Swaps in a minibinder against ribosome maturation factor RimM

The binder covers a patch of strands, loops and a bit of helix on RimM from Sphingomonadales, where nonpolar and aromatic side chains lie among charged ones. The binder is an 84-residue helical protein that meets this surface with its second and fourth helices.

Target sequence: MRDRPVTLAAITGAHGVAGEVRLKLFGEGVAALKRYRAFNDSGDGSGLTVVKIKDDGKGGAIARFAEVPDRTAAEKLRGTALTVRRSELPSLPEGEYYHADLIGLPAVSTEGEMLGECIAVENFGAGDVIEIRKADGKKFMVPMKTEAVPEWTDERIVIEAAYADQ

Starting binder: GILDELLERLKNFDFNASEKERLVQFHFILFMILSEAKDGRLTVDEFEQMVRLVVSAFRKIKNEEIQTQLDALERYFEEYKARR

Predicted structure:
Amino acid sequence: MRDRPVTLAAITGAHGVAGEVRLKLFGEGVAALKRYRAFNDSGDGSGLTVVKIKDDGKGGAIARFAEVPDRTAAEKLRGTALTVRRSELPSLPEGEYYHADLIGLPAVSTEGEMLGECIAVENFGAGDVIEIRKADGKKFMVPMKTEAVPEWTDERIVIEAAYADQ
Amino acid sequence: GILDELLERLKNFDFNASEKERLVQFHFILFMILSEAKDGRLTVDEFEQMVRLVVSAFRKIKNEEIQTQLDALERYFEEYKARR
């Protein structure tokens, strides 16, 4: 389970008539996508081999894939996620994280109480926020800052007890 | 509902608590209404009302994190409104 697909972008539609597609990027710039030779939409053999990716100047990208010869094929891919395996992502400096690595982790308090599971990472304009679902189904959010989340590992997220007390 | 819960938490907010305790309580209030908006459970009018209540309650608190979050909340609401 740990080497799961991670979505880096999505195809939003065709660009031009020669099979290029427009991409919406999730979090990283165009340079982050250019390190990969291919993207894999898991489970059905529909890999997408990169011919070219370029910055569209608007926070997105335009890509050409070997498997996509014309506009008709490109339009059929609208809504398709571009994924890589988690193991293909670069290592991060200490203190940094991929959102995908936090989702699914158990959350415990600084006092040792099991709080629940991280189900999302959000950003409302002032930094990342993690969302925890408790055993009773109720949810709460915690800012991803040292004061609220002093520690995390690949096994769990530690949340300051004051932020866990509702 | 959620409006009633927001009003109750605003009435119970301890403005005399430590800076850290006030920030924790503020985050609970802020993220409660953002969770509802994120999940699509608020109309534009409902969210506007909640944003006004939160901003009115906290705009005068001398805490940079709180004021930054209030500014972000107002920007998030404008985007929310523009999509509807």

All structures and effects here come from computation, and none from experiment. Each mutant is built on, and compared with, the best design so far, called the working design.

The first mutant is Ile66Tyr, in helix 4, where isoleucine makes no lasting contact with the target. The way I see it, the swap is a predicted gain for binding, and it is carried forward. Tyrosine makes no lasting contact either, though the binder's Ser35 now rests on the target's Met141. The effect may be indirect, as the contacts do not really explain it.

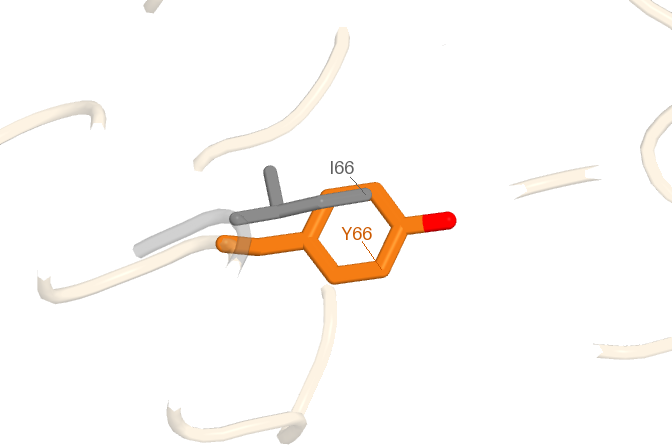
Ile66Tyr, with the old side chain gray and the new one orange; target residues, blue in these close-ups, are too distant to appear here. Only one of the repeated predictions is pictured each time, with dashes for its possible hydrogen bonds; some don't hold up in repeat predictions, and the text doesn't count them.

Phe28Lys, in helix 2, replaces a ring lying against the target's Gln166. Predicted affinity is higher than the working design's, so the swap stays. Lysine hydrogen-bonds to the backbone of the target's Ala162 and lies along Tyr163 and Gln166, while the binder's Ser35 and Lys38 leave Met141. A long chain with a polar tip probably suits this partly polar edge.

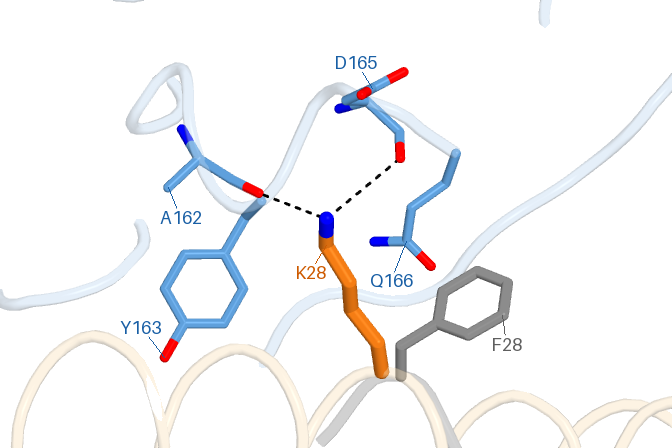
Phe28Lys with the target's Ala162, Tyr163, Asp165 and Gln166.

Gln69Trp changes a helix 4 residue that only grazes the target's Ala126. After it, the binder is expected to bind as before, and the working design stands. Tryptophan covers the target's Phe124, Ala126 and Val129, and the binder's Phe31 reaches Val142, but its Lys38 loses Phe124. These changes may cancel.

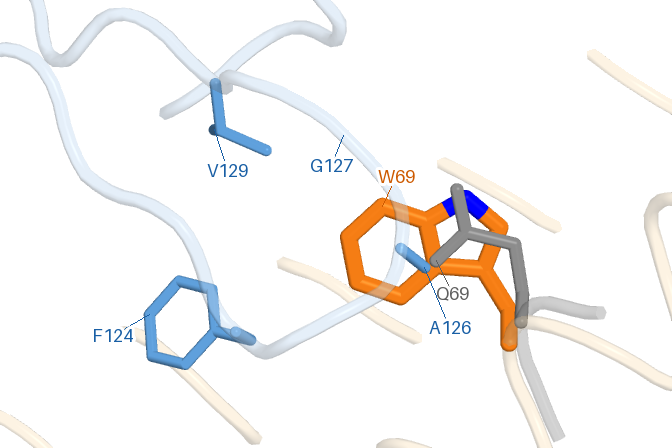
Gln69Trp with the target's Phe124, Ala126, Gly127 and Val129.

Phe31Trp, Leu34Val and Glu65Leu come together. In helix 2, Phe31 sits on the target's Val129, Met141 and Pro143, and Leu34 on its Phe124; in helix 4, Glu65 forms a salt bridge with its Lys145. The swaps are predicted to make a much looser binder and are dropped. Trp31 misses Pro143, Val34 adds Met141, and Leu65 has no steady partner; the binder's Lys38 also trades Phe124 for Met141. The lost salt bridge and the bulkier ring are both plausible causes.

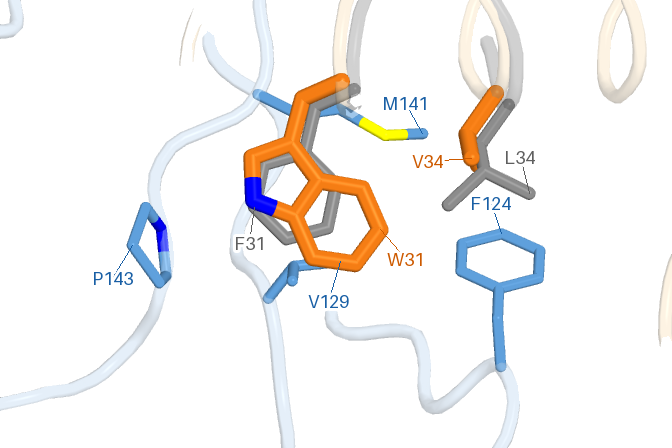
Phe31Trp and Leu34Val with the target's Phe124, Val129, Met141 and Pro143.

Thr68Arg replaces a helix 4 residue resting on the target's Ala126. I read it as a non-event for predicted binding, and it is not kept. Arginine leaves Ala126 and brings its positive charge near the target's Lys145, while the binder's Gln69 takes up the Ala126 contact, perhaps compensating.

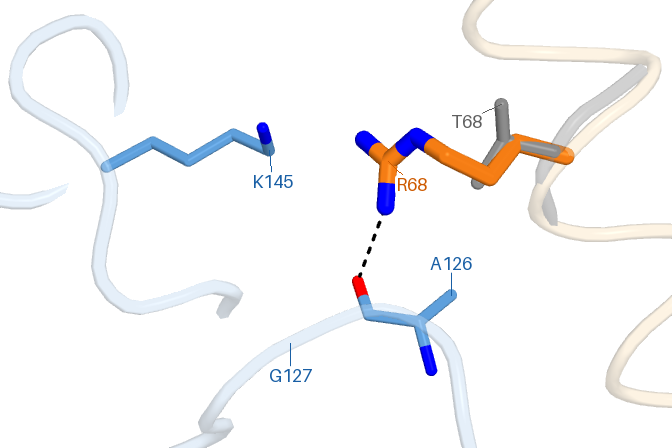
Thr68Arg with the target's Ala126, Gly127 and Lys145.

The next mutant combines Val24Ile, Lys38Gln and Glu65Leu. In helix 2, Val24 touches the target's Ala162 and Tyr163, and Lys38 lies on its Glu122 and Phe124, pairing with Glu131 close to the like-charged Lys139. Glu65 pairs with the target's Lys145. Computed affinity is far lower, and the working design stands. Ile24 keeps the same neighbors and Gln38 hydrogen-bonds to Glu122, but the salt bridges to Glu131 and Lys145 are gone. That is the likely cost, though no swap is isolated.

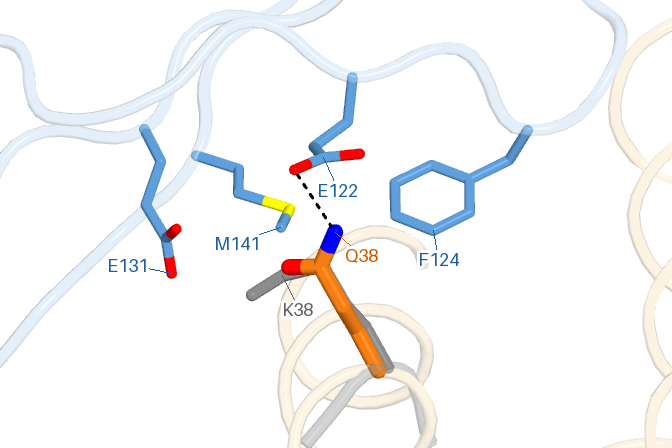
Lys38Gln with the target's Glu122, Phe124, Glu131 and Met141.

Phe31Leu, Ser35Leu and Gln69Trp follow. Phe31 covers the target's Val129, Met141 and Pro143, Ser35 in helix 2 skims its Glu131 and Met141, and Gln69 skims its Ala126. After these swaps the binder is predicted to bind tighter, and all three enter the working design. Leu31 keeps the ring's contacts and adds Val142, Leu35 settles against Glu131, Lys139 and Met141, and Trp69 lies on Ala126 and Val129. Since Gln69Trp alone changed little, I suspect the leucines fill the surface around Met141 better, though the three may act together.

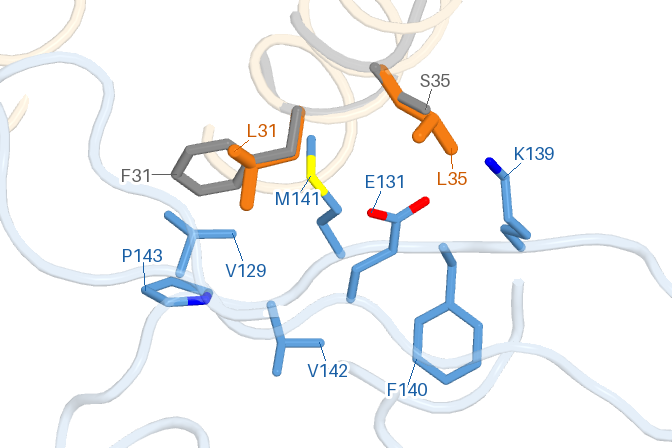
Phe31Leu and Ser35Leu with the target's Val129, Glu131 and Lys139 through Pro143.

Val24Ile, Leu34Ile and Tyr76Pro make up the next mutant. Val24 touches the target's Ala162 and Tyr163, while Leu34 and helix 4's Tyr76 both lean on its Phe124. The model gives a looser binder, so the swaps are discarded. Both isoleucines keep the old contacts, but Pro76 loses Phe124. Removing that aromatic contact and putting proline in a helix could each hurt, and the isoleucines may contribute.

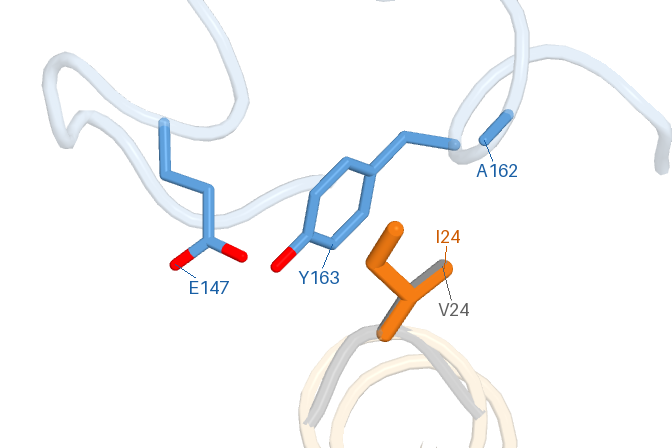
Val24Ile with the target's Glu147, Ala162 and Tyr163.

Arg75Pro alters a helix 4 residue that just brushes the target's Gly125. To my eye it is a non-event for modelled binding, and Arg75 stays. Proline makes no steady contact, while the binder's Glu65 lies closer against the target's Lys145. There was probably little to lose at this position.

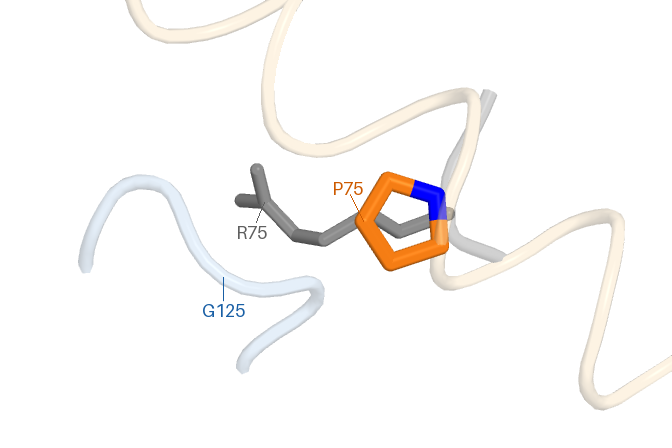
Arg75Pro with the target's Gly125.

Arg75Tyr replaces the same arginine, at the fringe of the target's Gly125. Predicted affinity is similar, and the working design is unchanged. Tyrosine also finds no partner, consistent with a position largely outside the interface.

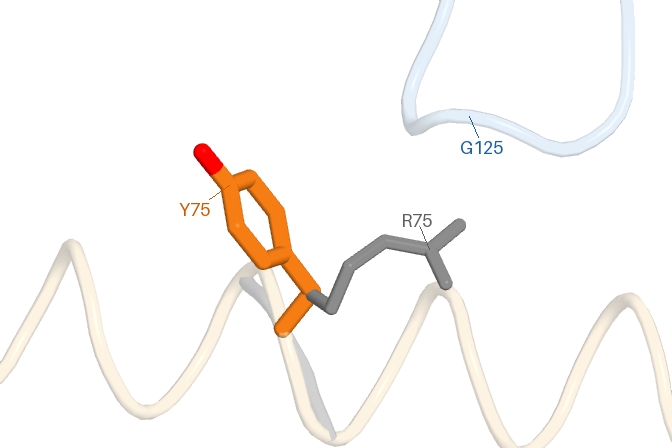
Arg75Tyr with the target's Gly125.

Asp39Glu lengthens a helix 2 acid that pairs with the target's Lys139 near its like-charged Glu131. Afterward the binder is expected to bind as before, and Asp39 is retained. Glutamate has the same attraction and repulsion, though the binder's Lys38 is no longer close to Lys139. Either length of acid seems to serve.

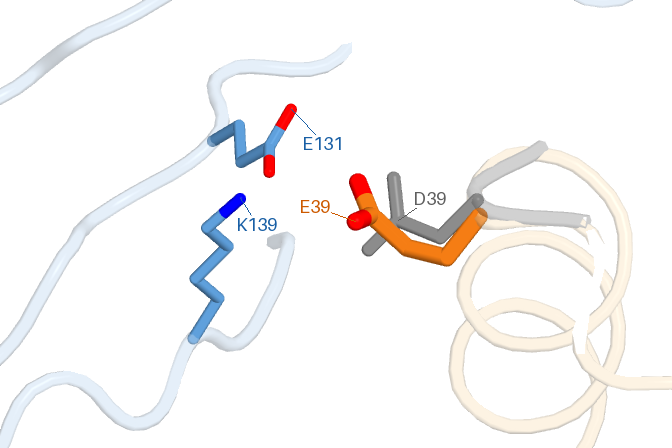
Asp39Glu with the target's Glu131 and Lys139.

Lys28Asn, Lys38Ile and Glu65Ile are made together. Lys28 hydrogen-bonds to the target's backbone at Ala162 and Asp165 and lies along Tyr163 and Gln166; Lys38 and Glu65 pair with its Glu131 and Lys145. The result is a looser binder in the prediction, and it is set aside. Asn28 reaches only Gln166, with a hydrogen bond, Ile38 rests on Glu122, Phe124 and Met141, and Ile65 has no steady contact. The added nonpolar contact apparently cannot repay the lost backbone bonds and salt bridges.

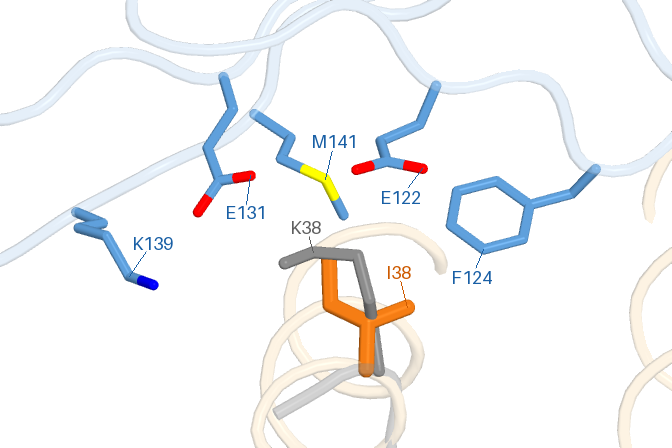
Lys38Ile with the target's Glu122, Phe124, Glu131, Lys139 and Met141.

Next come Val24Met, His27Tyr and Arg75Ser. Val24 touches the target's Ala162 and Tyr163, His27 in helix 2 lies against its Pro143 and Tyr163 and hydrogen-bonds to the latter, and Arg75 grazes its Gly125. I take the set as neutral for predicted binding, and none is kept. Met24 has the same neighbors, Ser75 has none, and Tyr27 loses the hydrogen bond but adds contact with Lys145, possibly an even trade.

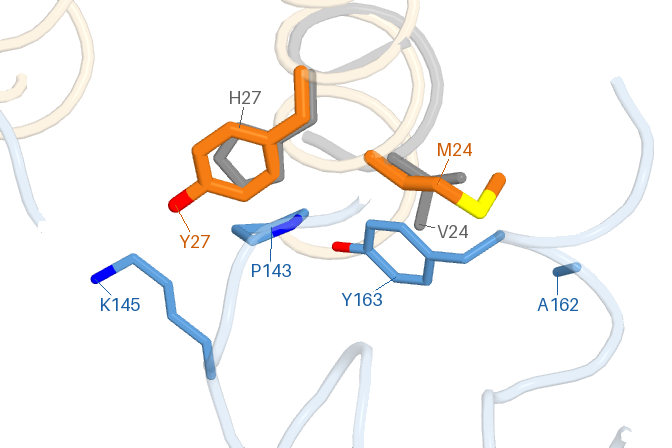
His27Tyr and Val24Met with the target's Pro143, Lys145, Ala162 and Tyr163.

His27Phe, Glu65Asp and Ala72Leu change, respectively, the hydrogen-bond partner of the target's Tyr163, the salt-bridge partner of its Lys145, and a small helix 4 residue against its Gly125. Computed affinity is lower, so the working design stands. Phe27 contacts the target much as tyrosine did, Asp65 keeps the salt bridge, and Leu72 spreads over Phe124, Gly125 and Ala126 as the binder's Thr68 loses Ala126. Leucine may crowd this loop, but the swaps cannot be separated.

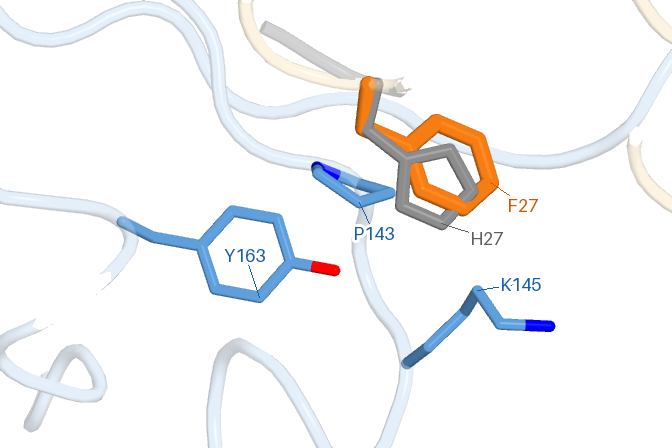
His27Phe with the target's Pro143, Lys145 and Tyr163.

Val24Trp enlarges the residue resting on the target's Ala162 and Tyr163. It is predicted to make the binder neither tighter nor looser, and Val24 stays. Tryptophan touches the same residues, so its extra bulk seems to go unused.

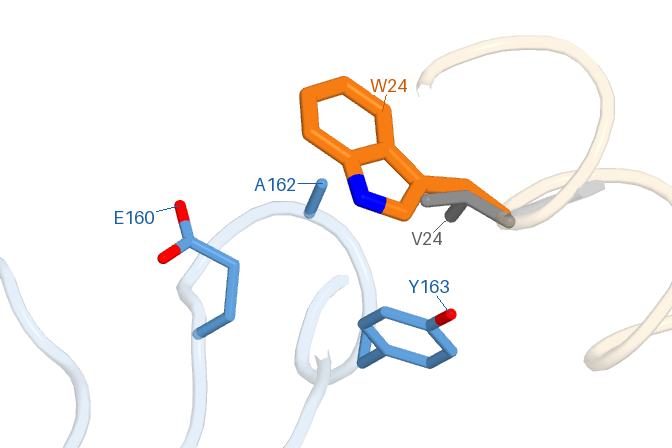
Val24Trp with the target's Glu160, Ala162 and Tyr163.

The best design overall carries Ile66Tyr, Phe28Lys, Phe31Leu, Ser35Leu and Gln69Trp. It is predicted to bind far better than the start, with a confidently modelled interface.

Final binder: GILDELLERLKNFDFNASEKERLVQFHKILLMILLEAKDGRLTVDEFEQMVRLVVSAFRKIKNEEYQTWLDALERYFEEYKARR

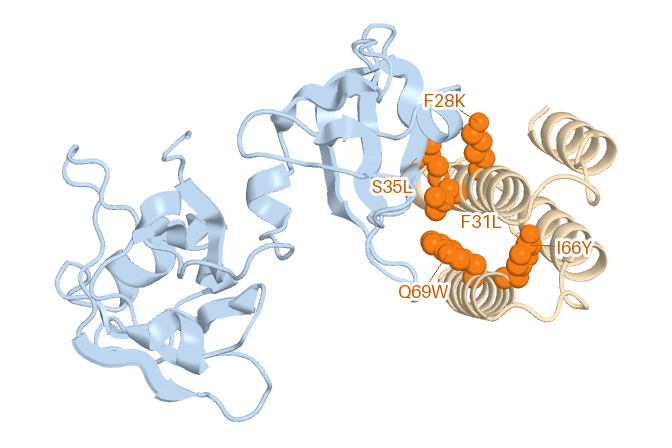
The final complex, with the target pale blue, the binder pale orange and side chains that differ from the start as orange spheres.

The predictions favor a nonpolar center with polar partners around it. Leucines at binder positions 31 and 35, adopted together with Trp69, cover the target's strands around Val129 and Met141. The binder's Leu34 and Tyr76 hold the target's Phe124, with a small Ala72 against Gly125. At the edge, lysine at 28 reaches the target's backbone, and a ring at 27 lies against Pro143 and Tyr163. The favored charges are a positive one at 38 for the target's Glu131 and acids at 39 and 65 for its Lys139 and Lys145. Binder positions 24 and 75 tolerate varied side chains, and tyrosine is preferred to isoleucine at 66 for unclear reasons.

The predictions argue against uncharged residues at 38 and 65, a shorter side chain at 28, tryptophan at 31, bulk at 72 and proline at 76. Each of these appears only alongside other swaps, so the individual penalties remain uncertain.